# Shaping a minibinder against an AraC-type domain

A proline sat at the start of a short helix, close to a pair of alanines and flanked by histidine-bearing loops. It marked our site on the target, an AraC-type arabinose-binding/dimerisation domain-containing protein from Streptosporangiaceae. All the structures and outcomes here came from computation, not from experiment.

The target sequence: MTVVRAGSRWRDHRPAWSDLTAAGIFRMPAAGGHFDRHHHDCAEYWLIINGQATVWSGGHTYHVGPGDLLCTPTGDEHDILAVHSPLLGFFFEGPLPPGGRPGHLHTSPEQAAGHAVPLLPLPTDFTGSHHLA

The starting 75-residue minibinder: RLTREDIDIALRAYPDAAEDDYSDDEEEDENGRFAFQLNRLDDGSSVLRVTDMRSPAGERYFFYFDADRRLLKIR

Structure prediction before any mutation:
Amino acid sequence: MTVVRAGSRWRDHRPAWSDLTAAGIFRMPAAGGHFDRHHHDCAEYWLIINGQATVWSGGHTYHVGPGDLLCTPTGDEHDILAVHSPLLGFFFEGPLPPGGRPGHLHTSPEQAAGHAVPLLPLPTDFTGSHHLA
Amino acid sequence: RLTREDIDIALRAYPDAAEDDYSDDEEEDENGRFAFQLNRLDDGSSVLRVTDMRSPAGERYFFYFDADRRLLKIR
Repeated sequence: MTVVRAGSRWRDHRPAWSDLTAAGIFRMPAAGGHFDRHHHDCAEYWLIINGQATVWSGGHTYHVGPGDLLCTPTGDEHDILAVHSPLLGFFFEGPLPPGGRPGHLHTSPEQAAGHAVPLLPLPTDFTGSHHLA
Repeated sequence: RLTREDIDIALRAYPDAAEDDYSDDEEEDENGRFAFQLNRLDDGSSVLRVTDMRSPAGERYFFYFDADRRLLKIR
């Protein structure tokens, strides 16, 4: 299989030659968004397709917008702290080492329960990209 | 808000396959009433996020399990 359709689960459609652990679309609405700060036993990448957000990765806050790629190494926590517009992105995860656990990993029940993601005004010092092109 | 009956329905509707899946994948029950995401901790305990899809605001509830999958509390 060389095309995985939007909305398909990666685990059910993964090409046999691929070593990506997971891949898919993620969304965060302007209102009512929710997110759990977490880490993985593999690297994770967020490609922003549409919208702007303030995100956390590995102890740092970043402004991200369309075309930006957030790169988070294995073991580093990442999070969505706020959206500035409805967010659409594509994530993918690198190879899982032997003994690695897939999915979101958390160090406390409160972290695992997650938090509301507020809609906040676009920061005046926003450094993320504004458009794909 | 979830009633006690709704809680029992959600727990019975939580699919066994979702317990083996990635915690970042949301799974709906067969009736589309609930969406589930299982978030695991390093000690083997977990938090199941249950979204009520009938709620206009997408109300969320959190089921806390210990490492033996015993339900400890719901928020």

Three binder strands faced target His34, Pro109, Ala112 and Ala113, while an acidic binder loop reached toward target Arg9 and Arg11. Each mutant was made from, and compared with, the best design so far, which we'll call the template.

## D24G, D42L and R60H

Binder Asp24 lay near the like charges of target Glu44 and Glu93, Asp42 paired with target Arg101, and Arg60 touched target Gly32 and His34.

Predicted binding was greatly improved, and this mutant became the template. Leu42 packed against Arg101, His60 kept the arginine's contacts, and binder Tyr22 gained a hydrogen bond to Glu93. Gly24 plausibly relieved charge repulsion, though its share could not be separated.

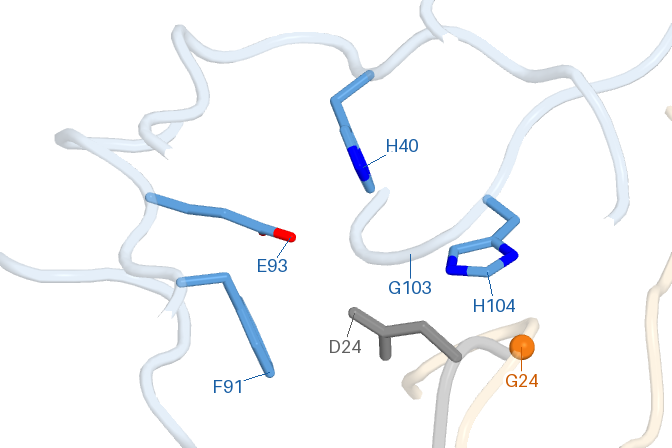
D24G near target Glu93 and His104, with the old side chain gray, the new one orange and target residues blue. These views use one predicted model apiece and draw its polar contacts as dashes; the text follows the consensus of the predictions, so the two can differ.

## D21N, Q37H, R40P and L42Y

Binder Asp21 grazed target Pro102, Gln37 and Arg40 brushed target His104, and Leu42 rested on target Arg101.

Predicted affinity fell sharply. Tyr42 added a hydrogen bond to target His39, but binder Tyr22 and Ser23 each lost one. Proline, which lacks a backbone NH, may also have strained the first strand.

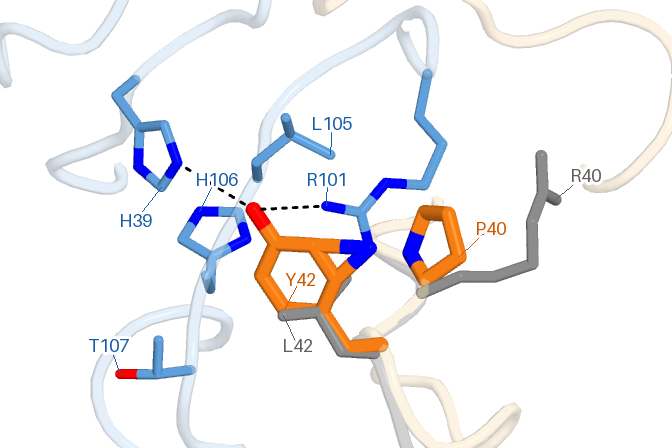
L42Y and R40P near target His39, Arg101 and His106.

## L41M, R49S and A57S

Binder Leu41 packed against target Ser108 and Pro109, Arg49 lay on target His34, and Ala57 skimmed target Gly32.

Predicted binding was greatly reduced. No reliable complex emerged, so we can only suspect that a more flexible methionine and a much shorter serine at 49 loosened the packing.

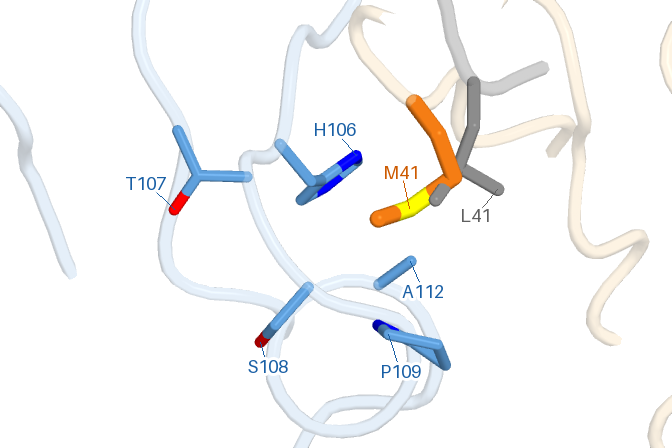
L41M beside target Ser108, Pro109 and Ala112.

## Y22H

Binder Tyr22 nestled among target Ala22, Glu93, Pro102 and Gly103, hydrogen-bonding to the glutamate.

With this one substitution, predicted affinity fell. Histidine packed only against target Arg11 and Pro102, suggesting that the smaller ring could not reach as far into the recess.

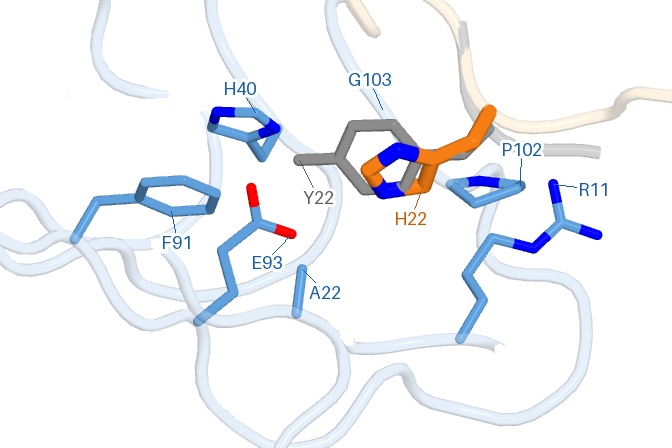
Y22H among target Arg11, Ala22, Glu93 and Pro102.

## Y64D

On the binder's third strand, Tyr64 lay against target Pro109.

The result was a steep fall in predicted affinity, with no dependable docking. Aromatic rings stack well on proline, and a short, charged aspartate probably could not cover that nonpolar surface.

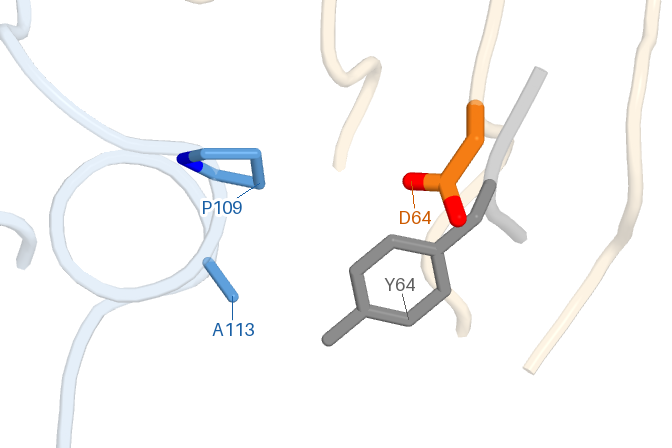
Y64D near target Pro109 and Ala113.

## R40H, R49K and F62G

Binder Arg40 brushed target His104, while Arg49 and Phe62 both packed on target His34, the phenylalanine also reaching Ala113.

Predicted binding was essentially unchanged, so the template stayed. Gly62 made no lasting contact, but Lys49 hydrogen-bonded to His34, touched Ala113 and formed a salt bridge with target Asp36. The lysine may have compensated for the missing ring.

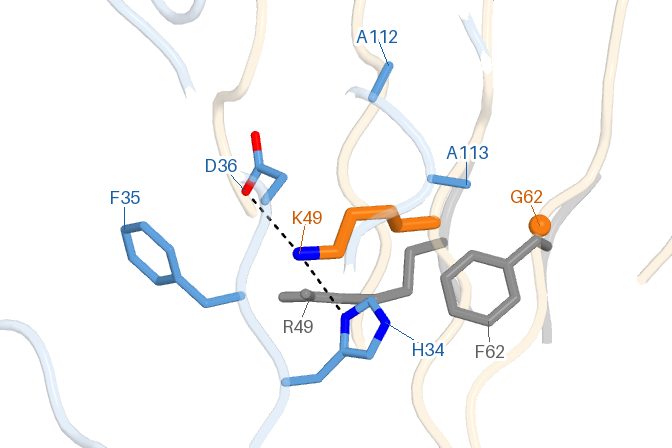
R49K and F62G beside target His34, Asp36 and Ala113.

## D21F

Back in the binder's acidic loop, Asp21 had only glancing contact with target Pro102.

Predicted affinity rose, giving a new template. Phe21 merely grazed target Arg11. Binder Tyr22 shifted onto that arginine and lost its bond to target Glu93, while binder Gln37 gained one to target Asp36. These contacts did not clearly explain the gain.

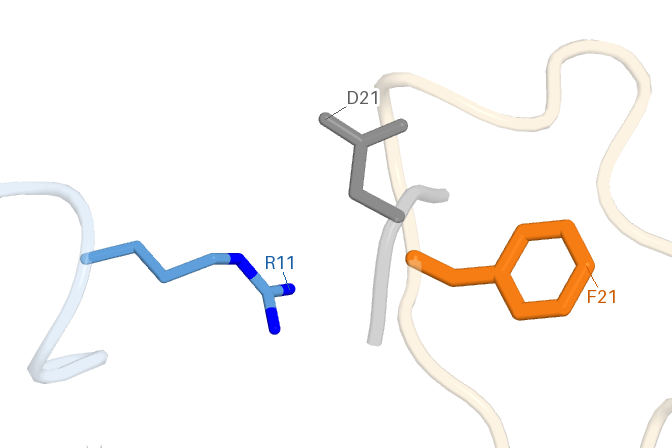
D21F near target Arg11, with the old binder laid onto the new pose.

## N39H

Binder Asn39 packed on target His106 and hydrogen-bonded to target Asp36 and the backbone of Ala112.

Here predicted binding was severely reduced, and the binder found no convincing placement. A bulkier ring probably could not reproduce the small amide's bridge between those target segments.

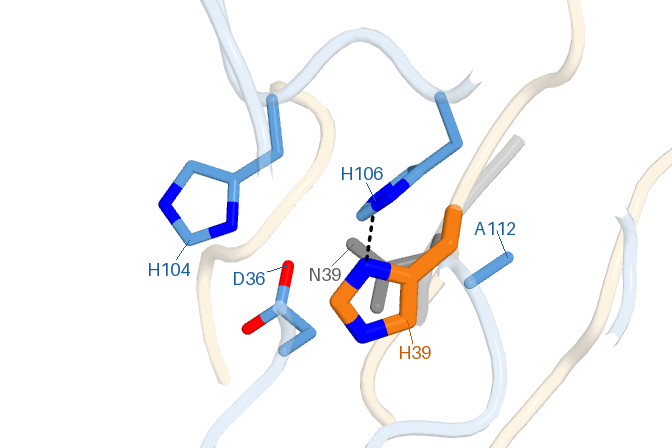
N39H among target Asp36, His106 and Ala112.

## T3S, E19N, F21P and E27F

Binder Thr3 and Glu19 had no stable target partners; Phe21 and Glu27 lightly touched target Arg11 and Arg9, respectively.

This set improved predicted binding and was carried forward. Among the new residues only Pro21 touched the target, faintly, at Pro102. However, binder Asp20 gained a salt bridge to Arg11, and Tyr22 recovered its bond to target Glu93. Proline may have steadied the loop, but no substitution was tested alone.

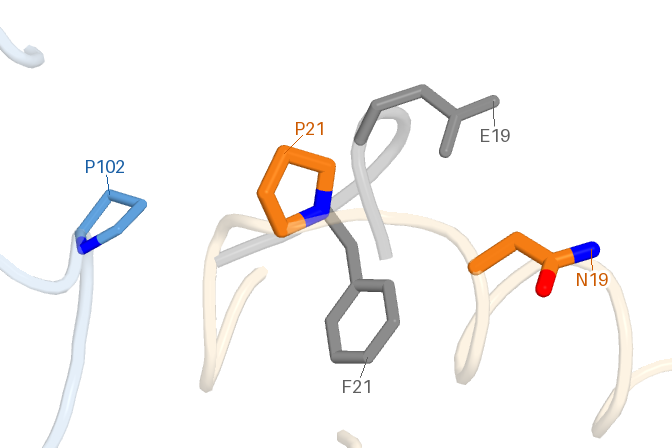
F21P and E19N with target Pro102, the old binder laid onto the new pose.

## R54E

Arg54 sat in a binder loop with no persistent target contact.

Reversing its charge left predicted binding about the same, and the template was retained. Glu54 also found no partner, as we might expect away from the interface.

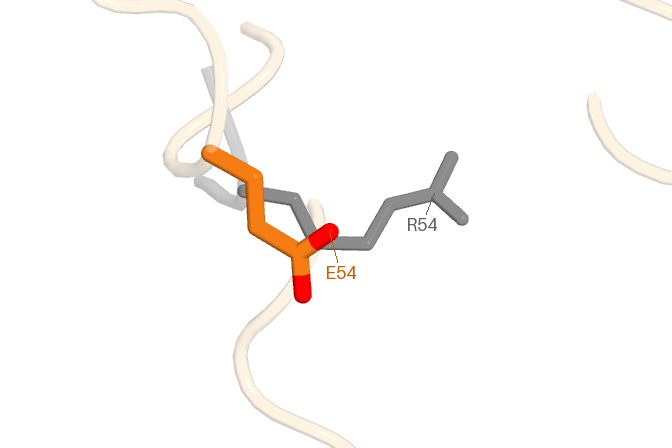
R54E, with no target residue close enough to draw.

## R40Y, L42V and F62W

Binder Arg40 skimmed target His104 and His106, Leu42 now only grazed target Arg101, and Phe62 packed on target His34 and Ala113.

Predicted affinity fell a long way. Trp62 added a hydrogen bond to the Ala113 backbone, but binder His60 lost its bond to target Gly32. The larger ring may have displaced that neighbour, although the other substitutions could have contributed.

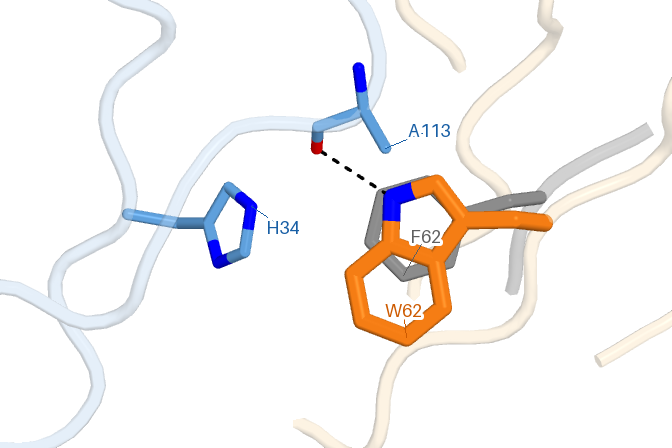
F62W against target His34 and Ala113.

## L48F

Leu48, on the binder's second strand, had no regular contact with the target.

Predicted binding was reduced. Phe48 made no contact either, yet binder Asp20 lost its salt bridge to target Arg11, and Tyr22 its bond to target Glu93. Extra bulk perhaps altered the binder's own packing and shifted the loop.

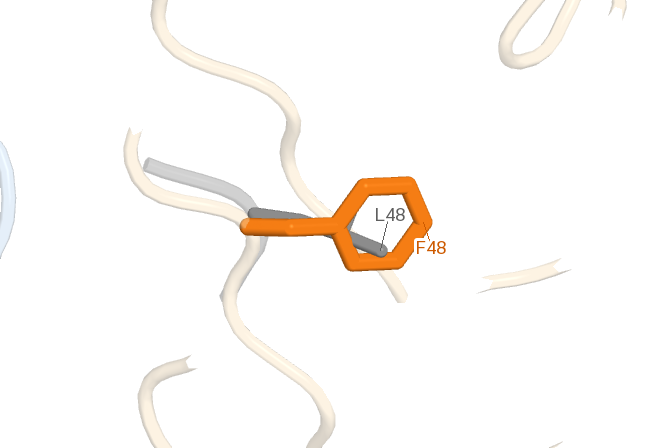
L48F, with no target residue near enough to show.

## D20S, N39R and Y64Q

Binder Asp20 paired with target Arg9 and Arg11, Asn39 linked target Asp36 to Ala112, and Tyr64 covered target Pro109.

A large fall in predicted affinity followed, with no trustworthy arrangement of the pair. Blame could not be assigned, but the result echoed the single substitutions at 39 and 64.

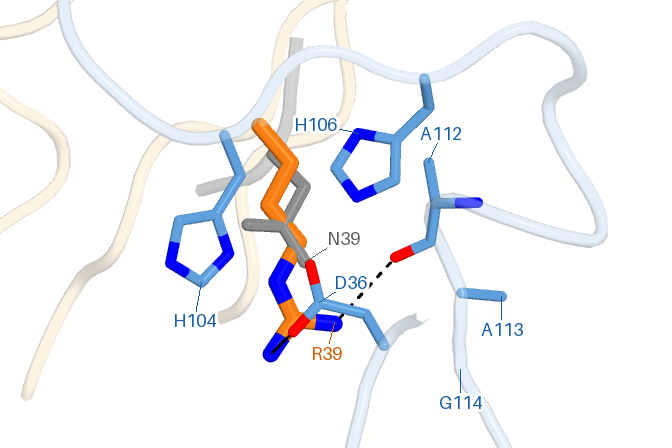
N39R near target Asp36, His106 and Ala112.

## S23A, F36Y, R40N and L42D

Binder Ser23 hydrogen-bonded to the target backbone at Pro102 and His104. Phe36 had no steady partner, while Arg40 and Leu42 sat loosely by target His106 and Arg101, respectively.

Predicted binding was much reduced. Asn40 and Asp42 bonded to His106 through their backbones, and Asp42 paired with Arg101. But Ala23 lacked serine's hydroxyl, binder Asn39 lost its bond to target Asp36, and binder Asp25 its bridge to target Arg11. Those losses may have outweighed the gains.

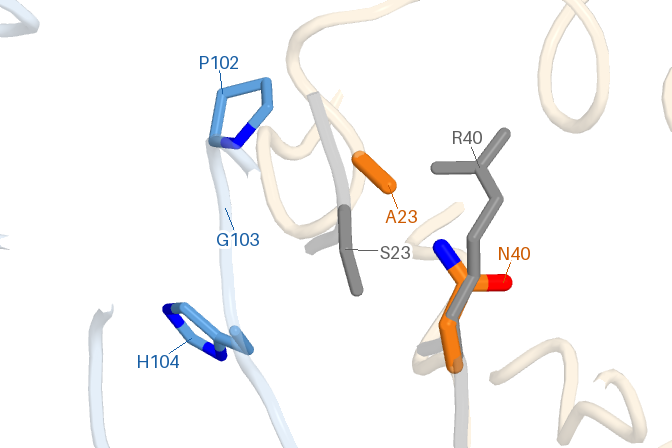
S23A and R40N with target Pro102, Gly103 and His104.

## L42Y, V47I and R49N

Binder Leu42 brushed target Arg101, Val47 fitted against target Pro109, Ala112 and Ala113, and Arg49 packed on target His34.

For this mutant, predicted affinity fell markedly. Ile47 retained only Ala113, and Asn49 and Tyr42 scarcely reached the target. Isoleucine may have been too large for its niche, and asparagine too short to cover His34.

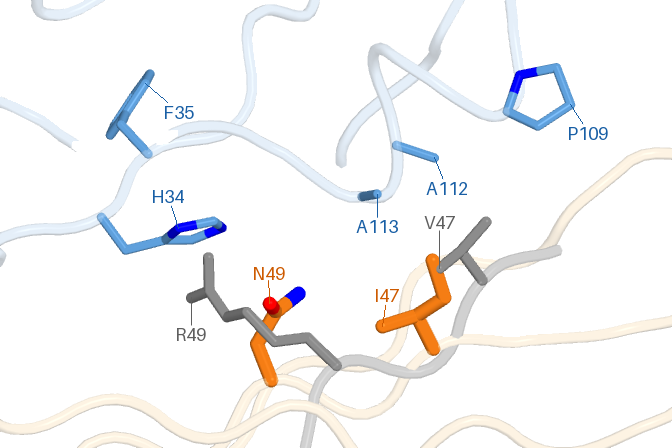
V47I and R49N near target His34, Pro109 and Ala113.

## S23T, L41W and V47F

Binder Ser23 held the target backbone around His104, while Leu41 and Val47 both packed against target Pro109 and Ala112.

These substitutions greatly reduced predicted binding and left no credible complex. Two large aromatics probably crowded the target helix, though threonine might also have disturbed the binder loop.

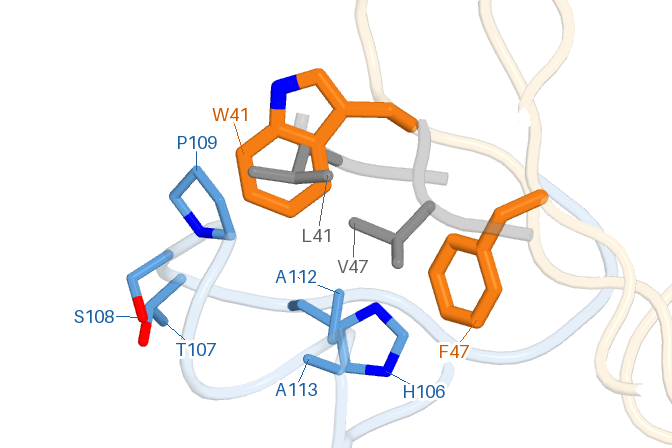
L41W and V47F beside target Pro109, Ala112 and Ala113.

## What this target wants

The best design carried T3S, E19N, D21P, D24G, E27F, D42L and R60H. Its predicted binding was greatly improved over the start, and its interface was modelled with confidence.

Its sequence: RLSREDIDIALRAYPDAANDPYSGDEFEDENGRFAFQLNRLLDGSSVLRVTDMRSPAGEHYFFYFDADRRLLKIR

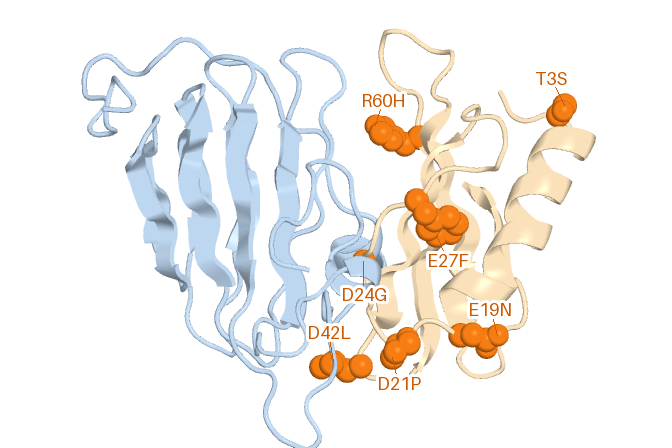
The final complex, with the target pale blue, the binder pale orange and side chains that differ from the start as orange spheres.

The predictions favored a close fit around target Pro109, Ala112 and Ala113: an aromatic ring at binder position 64, modest aliphatic side chains at 41 and 47, and a small bridging amide at 39. Target His34 was covered by binder His60, Phe62 and a long, basic side chain at 49.

In the binder loop, they favored tyrosine at 22, serine at 23, and acids at 20 and 25 facing target Arg9 and Arg11, with no acid at 24 near the target's glutamates. Single substitutions supported the choices at 22, 39 and 64; the others rested on contacts and combined substitutions.

The predictions argued against enlarging binder residues 39, 41, 47 or 48, or giving up the tyrosines. New hydrogen bonds counted for little when established contacts slipped elsewhere.